The target was a bacterial DUF695 domain-containing protein: MSFLSRLFDRSAPQPVQDQAVLIYLDGQGLPDEVYTDCDLMTLEEKLEYELGSGKLGVVDGNEVGPREITIFLYGADAEAMVRGIEPILREYPLCNGARVVVRRGAPGAELREFLVEA

The starting design was a minibinder of 71 residues: QEVLTIEIDVEVDGDSRREAQRIALEIADLLAREFDVDLSDIWIRQRRIDGEYYYRFTIEFPAERLRRRRQ

Here is the predicted structure of the unmutated complex.
């Protein structure tokens, strides 16, 4: 077993990533220039950077409907994820008025939520 | 209740993901025009799959909006 094989083989147990942060963006109530000037994928890149590019958690994806934009984050520690991304939530205009739901366990676990700059 | 679903899998490379987003939007627009579906009834989802190697783009149309298909 080579040294490179060991580096590439991250067989050490990974933290369980069953916690979530769901970000419900305001899909229609912000000024039109926010939707024109603020790209969703740019927001996700900023979030991923603050999550340590996978160290704290991952940006798993999004759902975009007529009035709804939801971003899904998963990691081992939802509260740590919230603390890491909080500056982006306050700074990025697309996040104004967003509702953030924090799940500190597997699906079905207790939820808490808050509004960005409410 | 029933939906038409189109799935596109792309690598989790930033350039590939942005290109896939552009393609997904073009497909949604084409289908909306072709089937006379209101854009307000279309959903586009992106989710990581196969661990962290791919994103799956899913375009969903409500089945009742396909009124002009034969049968």
């Amino acid at each position: 077993m080579s040294f490179l094989s060991r580096l590439f083989d991250r067989s050490a147990p990974q933290p369980v990533q069953d916690q979530a942060v769901l970000i419900y963006l305001d899909g229609q109530g912000l000024p039109d220039e926010v939707y024109t000037d603020c790209d969703l994928m740019t927001l996700e890149e900023k979030l991923e950077y603050e999550l340590g590019s996978g160290k704290l958690g991952v940006v798993d994806g999004n759902e975009v409907g007529p009035r709804e934009i939801t971003i899904f984050l998963y990691g081992a520690d939802a509260e740590a994820m919230v603390r890491g991304i909080e500056p982006i939530l306050r700074e990025y205009p697309l996040c104004n008025g967003a509702r953030v739901v924090v799940r500190r366990g597997a699906p079905g676990a207790e939820l808490r939520e808050f509004l960005v700059e409410a | 209740q029933e939906v038409l679903t189109i799935e596109i899998d792309v690598e989790v490379d930033g350039d590939s993901r942005r290109e896939a987003q552009r393609i997904a939007l073009e497909i949604a627009d084409l289908l909306a025009r072709e089937f006379d579906v209101d854009l307000s009834d279309i959903w586009i989802r992106q989710r990581r799959i196969d661990g962290e190697y791919y994103y799956r783009f899913t375009i969903e149309f409500p089945a009742e909006r396909l009124r002009r298909r034969r049968q």

The site combined a target helix with the edge of a target strand. From the binder's first helix, R17 and R18 lay against the target's M41 and formed salt bridges with its E44 and D39, respectively. The binder's second strand ran alongside the target strand, with backbone hydrogen bonds from I44 to target V64 and from Q46 to target N62. On that same binder strand, W43 covered target E63, G65 and E68, R45 paired with target E63, and R48 paired with target E48.

Nothing here was measured in a laboratory: every structure was computed, and every effect was judged from a model's assessment of the interface. Each mutant was made from the baseline, meaning the best design up to that point, and compared with it. Replacements always refer to the binder.

The first mutant, R18E+R45T, replaced the arginines that formed salt bridges with target D39 and E63. It ranked worse, and the model could not place it on the target with confidence. Removing positive charges and adding a negative one probably suited this acidic surface poorly, although the two effects could not be separated.

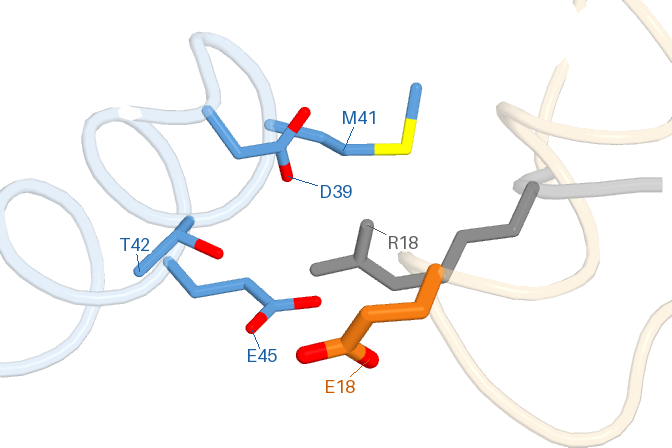
R18E on the baseline's pose near target D39, M41, T42 and E45, with the old side chain in gray, the new one in orange and target residues in blue. Dashes in these pictures mark polar contacts in a single prediction; the text counts only contacts that most of the models share.

Q46M changed a glutamine that rested against target N62 and bonded to its backbone. Predicted binding was about the same, so the baseline stayed. Methionine preserved the contacts with N62 and also reached target M41, while binder R17 gained a salt bridge to target E48. Additional contacts did not automatically make a better design.

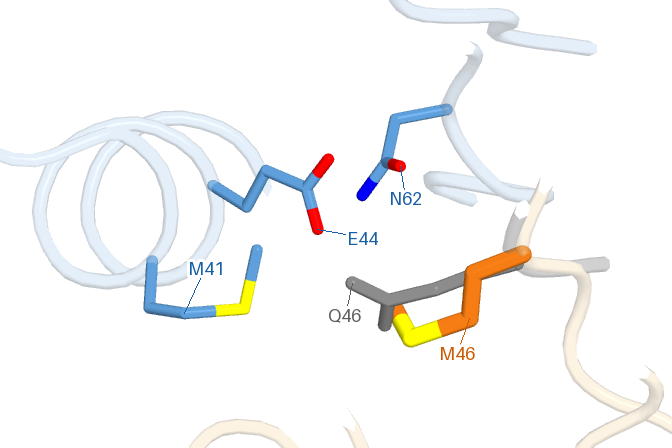
Q46M with target M41, E44 and N62.

R18Y put a tyrosine in place of the arginine that paired with target D39 and leaned on M41. This mutant was predicted to bind more weakly and had no reliable pose. As a single replacement, it showed that position 18 mattered. A ring can cover a methionine, but it cannot supply the positive charge that D39 probably favored.

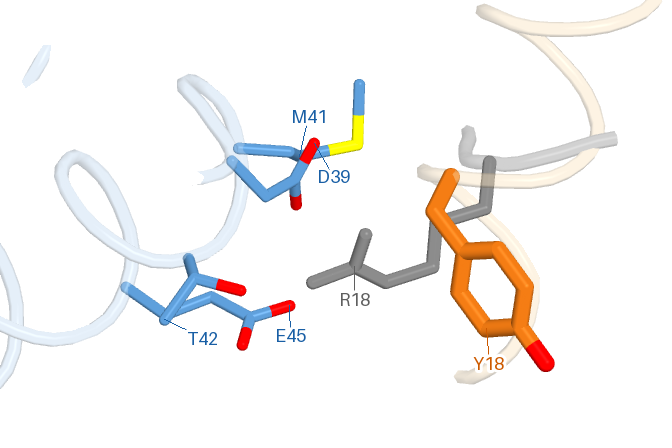
R18Y on the baseline's pose, near target D39, M41, T42 and E45.

R18Y+R48M combined that tyrosine with a replacement of the arginine bridging to target E48. The pair ranked worse, again without a dependable placement. Since R18Y was unfavorable alone, this said little about methionine at 48, except that it did not rescue the design.

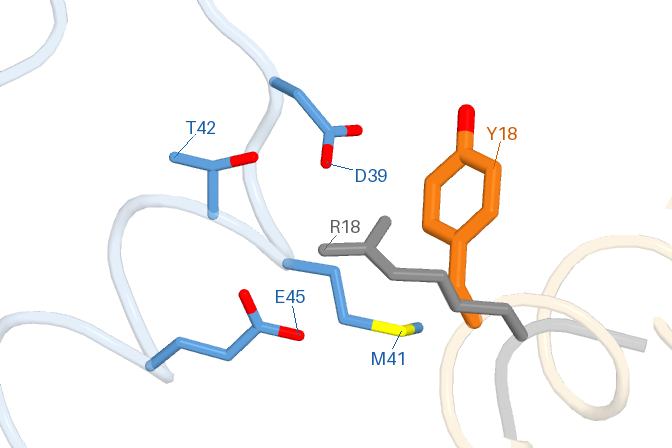
R18Y from the double mutant, set on the baseline's pose beside target D39, M41, T42 and E45.

In R18M+I42V, methionine took over from the arginine at target D39 and M41, and a loop isoleucine that grazed target V64, G65 and P66 was shortened. By the model, the mutant was less likely to bind, and its position was uncertain. Methionine keeps much of arginine's reach without its charge, which again suggested a need for the salt bridge, though I42V may have contributed.

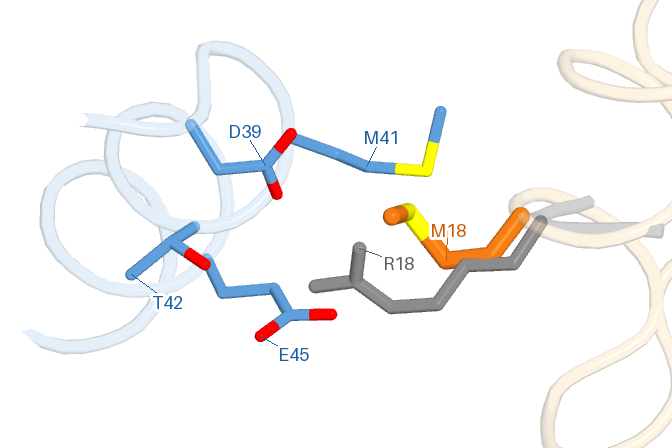
R18M on the baseline's pose, facing target D39, M41, T42 and E45.

Q46P+R48L altered the residue bonded to the backbone of target N62 and the one paired with target E48. Predicted binding was weaker, and no clear pose emerged. Proline lacks a backbone NH and fits poorly into paired strands, while leucine cannot form a salt bridge. Either could have been responsible.

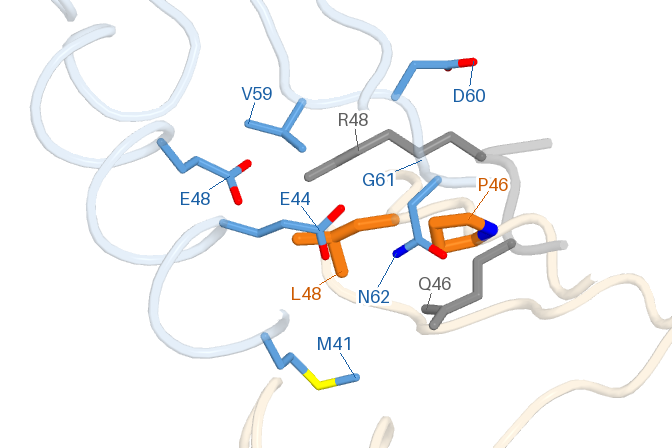
Q46P and R48L with target M41, E44, E48 and V59 through N62.

R18N+I44F replaced the partner of target D39 and M41 along with the isoleucine whose backbone bonded to target V64. It ranked worse and could not be docked convincingly. Asparagine is short and neutral, so it probably could not stand in for arginine. Whether the strand tolerated phenylalanine remained open.

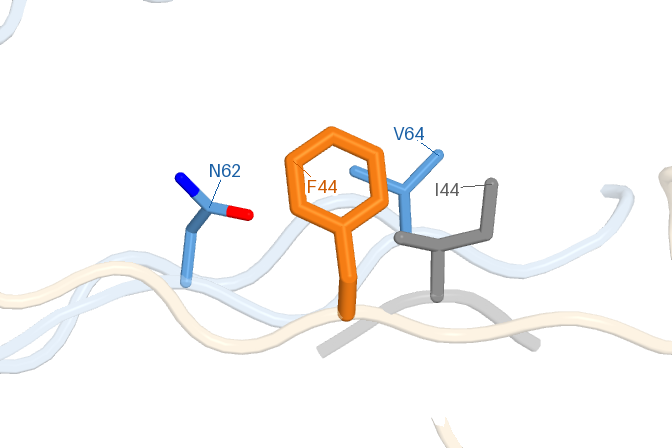
I44F on the baseline's pose, next to target N62 and V64.

Q21F changed a glutamine in the binder's first helix that only brushed target M41. The mutant was predicted to bind more tightly and became the baseline. F21 settled against M41, and the pose shifted: binder D9 met target L4, R45 met target F8, and R17 gained a salt bridge to target E48. An aromatic ring is a good partner for methionine's nonpolar, sulfur-containing side chain, and that packing probably helped seat the helix.

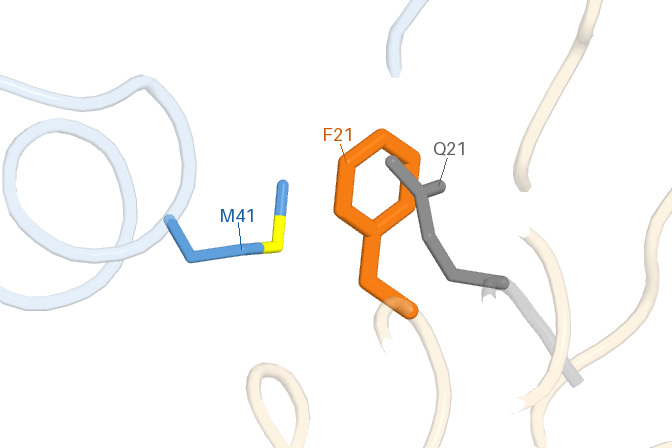
Q21F beside target M41, with the old binder laid onto the new pose.

E7N removed a negative charge from the binder's first strand, at a position with no lasting contact with the target. It ranked worse. The asparagine made no steady contact either, so the contacts did not explain the result.

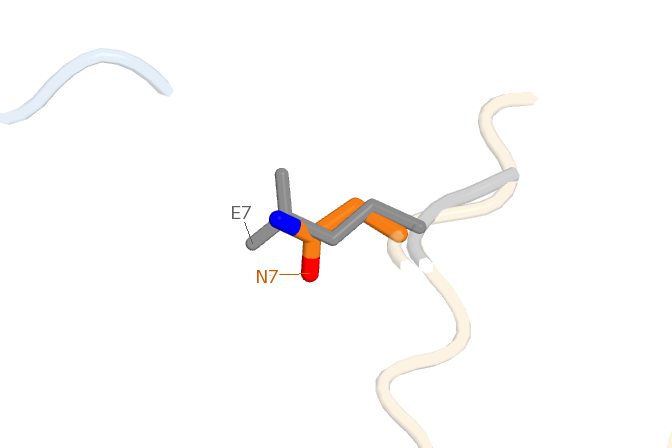
E7N, with no target residue close enough to be drawn.

V10K+R48K replaced a valine at the fringe of target L4 and the arginine that now held both a salt bridge to target E48 and a backbone bond to D60. The model rated binding as less likely and gave no trustworthy pose. Lysine at 48 kept the charge but not arginine's broad hydrogen-bonding tip, and lysine at 10 may have disturbed the binder's own strand. Neither was tested alone.

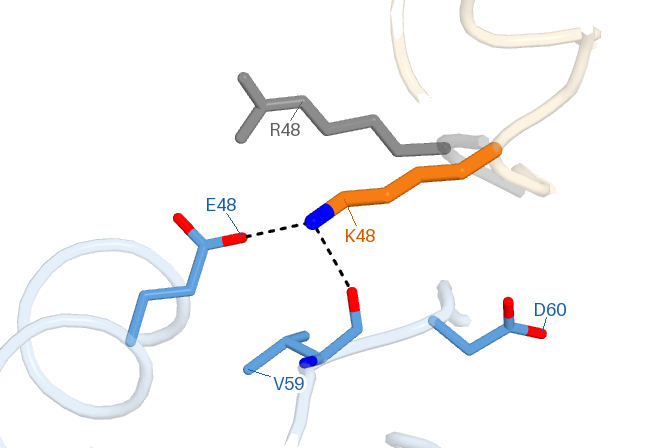
R48K with target E48, V59 and D60.

R18I+R45K changed two well-connected arginines. In this baseline R18 paired with target D39 and E45, hydrogen-bonded to T42 and lay on M41, while R45 rested on target F8, E63 and F72. Predicted binding was far weaker, with no secure placement. Isoleucine could make none of the polar interactions of R18, and lysine lacks the flat group that arginine can lay against aromatic rings, so both may have cost something.

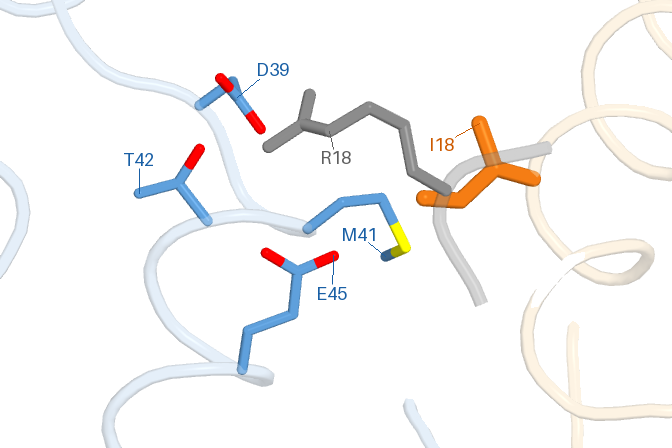
R18I on the baseline's pose, among target D39, M41, T42 and E45.

R18N+F21L+Y54W replaced that same R18, the phenylalanine on target M41, and a third-strand tyrosine nestled against target F3, L4, L7 and F8. This mutant ranked far worse, and the model did not settle on a pose. The target's acidic helix and its hydrophobic N-terminal helix both had their partners altered at once, so the loss could not be assigned to one replacement.

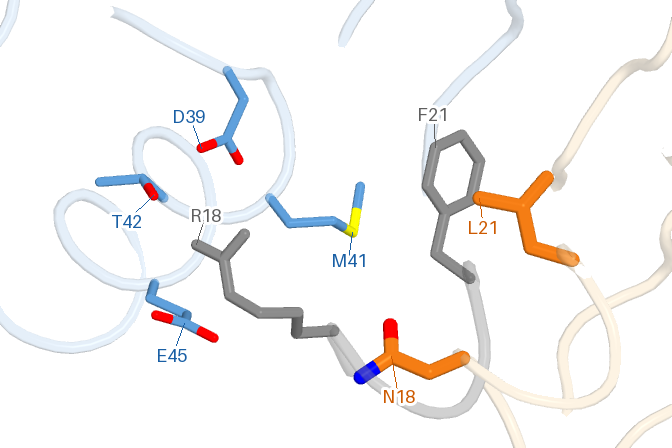
R18N and F21L on the baseline's pose, with target D39, M41, T42 and E45.

E11R+I42A involved two peripheral residues, one just touching target L4 and the other V64. The design was predicted to bind more weakly. R11 found no steady partner, and A42 only skimmed target V64, G65 and P66. Binder R45 gained a salt bridge to target E63 but left F8 and F72, and binder D9 stopped packing against target L4. The new ion pair apparently did not make up for the lost packing.

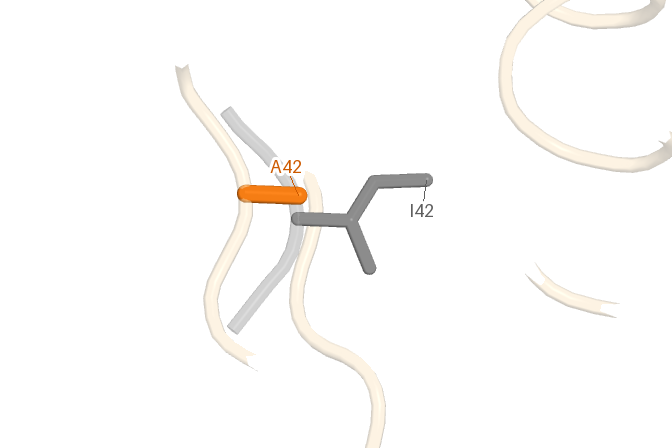
I42A, with no target residue near enough to appear.

D9H+R45V+Y54F changed three residues facing the target's N-terminal helix. D9 touched target L4 and hydrogen-bonded to S5, R45 lay on target F8, E63 and F72, and Y54 covered target F3, L4, L7 and F8. The mutant was far less likely to bind, by the model, and its pose was unresolved. Valine was probably too short to do the work of R45, but the new histidine or the missing tyrosine hydroxyl could also have mattered.

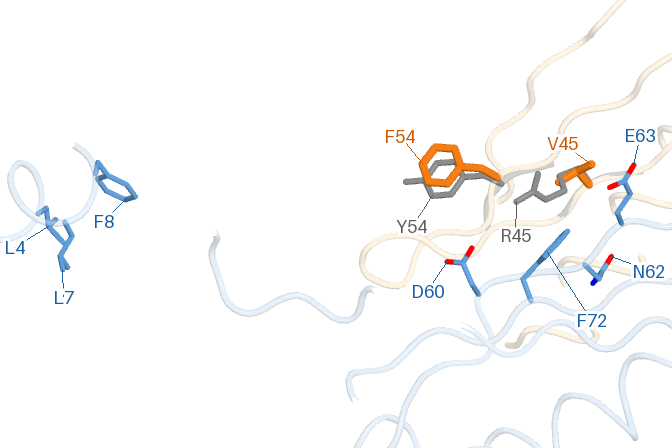
R45V and Y54F with target L4, L7, F8, D60, N62, E63 and F72.

E11K+A24G+Y55F replaced a glutamate at the edge of target L4, a helix alanine with no steady target contact, and a tyrosine at the edge of target F8. It ranked better, and all three replacements were carried forward. The new residues were just as peripheral as the old. Elsewhere, binder R45 gained a salt bridge to target D60, and Q46 lost its packing against target N62. The contacts offered no clear explanation. A more positive binder might suit an acidic target, but the earlier mutant containing E11R had ranked worse, so charge alone was not a sufficient account.

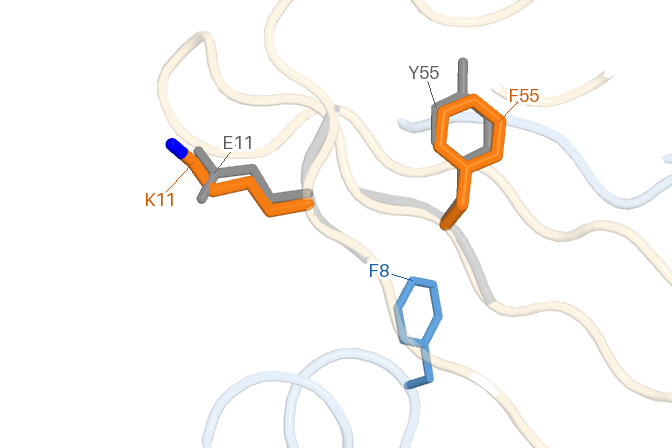
E11K and Y55F with target F8.

R45Q+R48F replaced the arginine that lay on target F8, E63 and F72 and paired with D60, together with the arginine bonded to the backbone of D60. Predicted binding was weaker. Q45 kept F8 and E63 but lost F72 and the salt bridge. F48 preserved the backbone bond, and binder R47 came to rest on target D60. The strand pairing survived, so the cost probably came from side chains that were less suited to this acidic region.

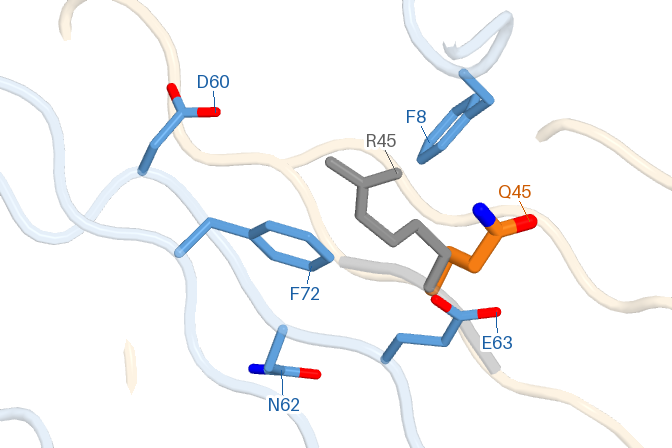
R45Q with target F8, D60, N62, E63 and F72.

Q46D+R56I changed the glutamine hydrogen-bonded to target N62 and a third-strand arginine lying against target F8. The result ranked far worse. D46 still bonded to N62 and touched G61, but it brought a negative charge close to target E44. I56 made no steady contact, binder R17 lost its packing on target E44 and V59, and binder D9 lost its packing on target L4. Charge repulsion and the loss of cover for F8 were both plausible causes.

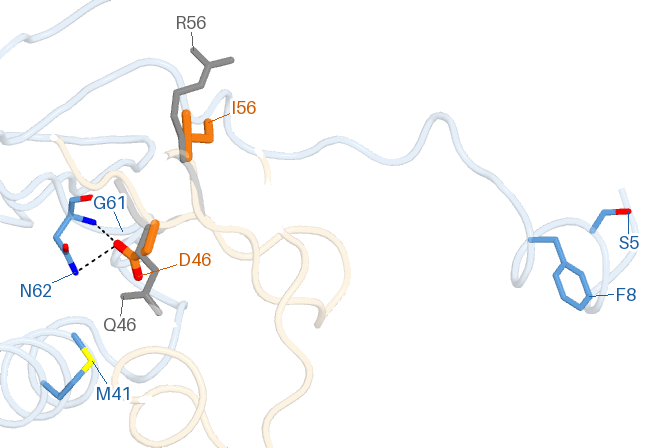
Q46D and R56I with target S5, F8, M41, G61 and N62.

W43R+Q46M replaced the tryptophan spread over target E63, G65, P66 and E68, and the glutamine bonded to target N62. The model predicted tighter binding, and this became the baseline. R43 lay against E63 and formed a salt bridge with it. M46 kept the backbone bond and packed against target M41 and N62, while binder F21 extended its contact to target V64. Q46M alone had made no clear difference in the starting design, but the pose had since shifted, so either replacement or both could have helped.

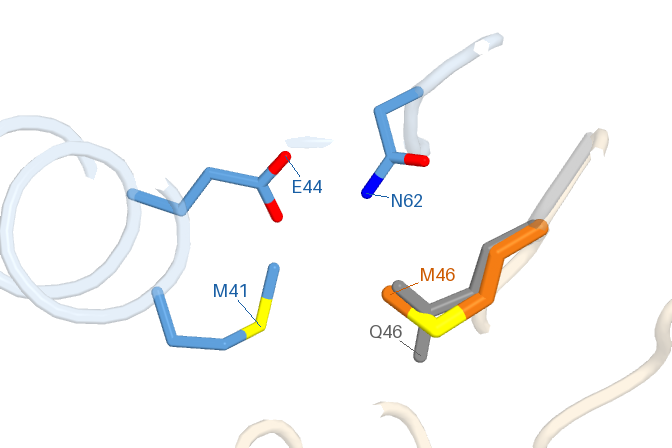
Q46M with target M41, E44 and N62.

L39V+R43V changed a binder loop leucine with no steady target contact and the new arginine paired with target E63. The mutant ranked better and was kept. V39 stayed clear of the target, and V43 still packed against E63, so the salt bridge at 43 had been dispensable. Valine favors strand conformations and may have steadied the binder's edge strand, although its effect was not separated from that of L39V.

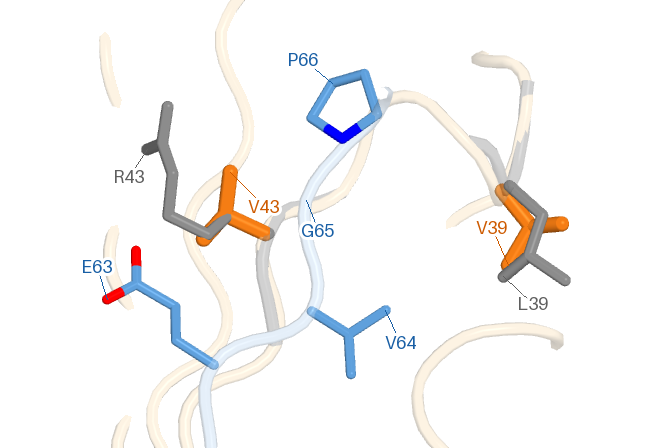
R43V and L39V with target E63, V64, G65 and P66.

That design was the best overall. It carried E11K+Q21F+A24G+L39V+W43V+Q46M+Y55F relative to the start, ranked far better than the starting design, and had a confidently predicted interface.

Its sequence was: QEVLTIEIDVKVDGDSRREAFRIGLEIADLLAREFDVDVSDIVIRMRRIDGEYYFRFTIEFPAERLRRRRQ

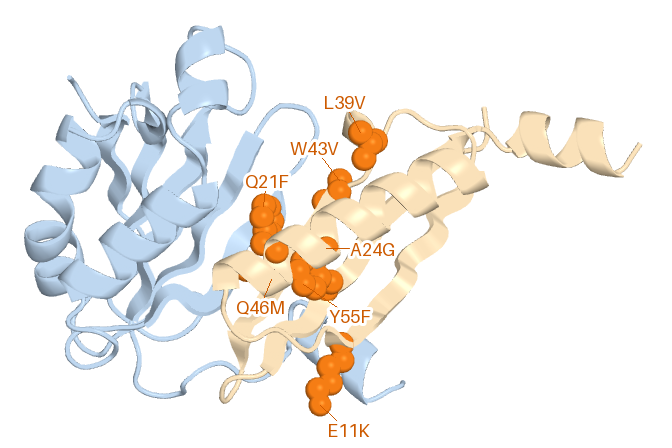
The final complex, with the target in pale blue, the binder in pale orange and the side chains that differ from the start as orange spheres.

Taken together, the predictions favored a binder helix that met the target's acidic helix with both positive charge and nonpolar packing. Binder R17 paired with target E44 and E48, and R18 with target D39 and E45. Every mutant lacking R18 ranked worse, although only tyrosine was tried alone. Phenylalanine at binder position 21, finally in contact with target L40, M41 and V64, was the one gain traced to a single replacement.

Along the target's strand, the predictions favored intact backbone pairing from binder positions 44, 46 and 48 to target V64, N62 and D60. Valine sufficed at 43, and glutamine or methionine served at 46. The best design kept arginines at 45, 47 and 48: R45 lay on target F8, E63 and F72, R47 paired with target D60, and R48 paired with target E48. The target's hydrophobic N-terminal helix was covered by binder Y54, with help from D9, I49 and R56, which suggested a need for an aromatic ring flanked by side chains long enough to reach L7 and F8.

The predictions argued against giving up the arginines at binder positions 18, 45, 48 and 56, placing acidic side chains near the target's carboxylates, and putting proline in the pairing strand. Most of those warnings came from combined replacements, so they were firmer as a pattern than for any one residue.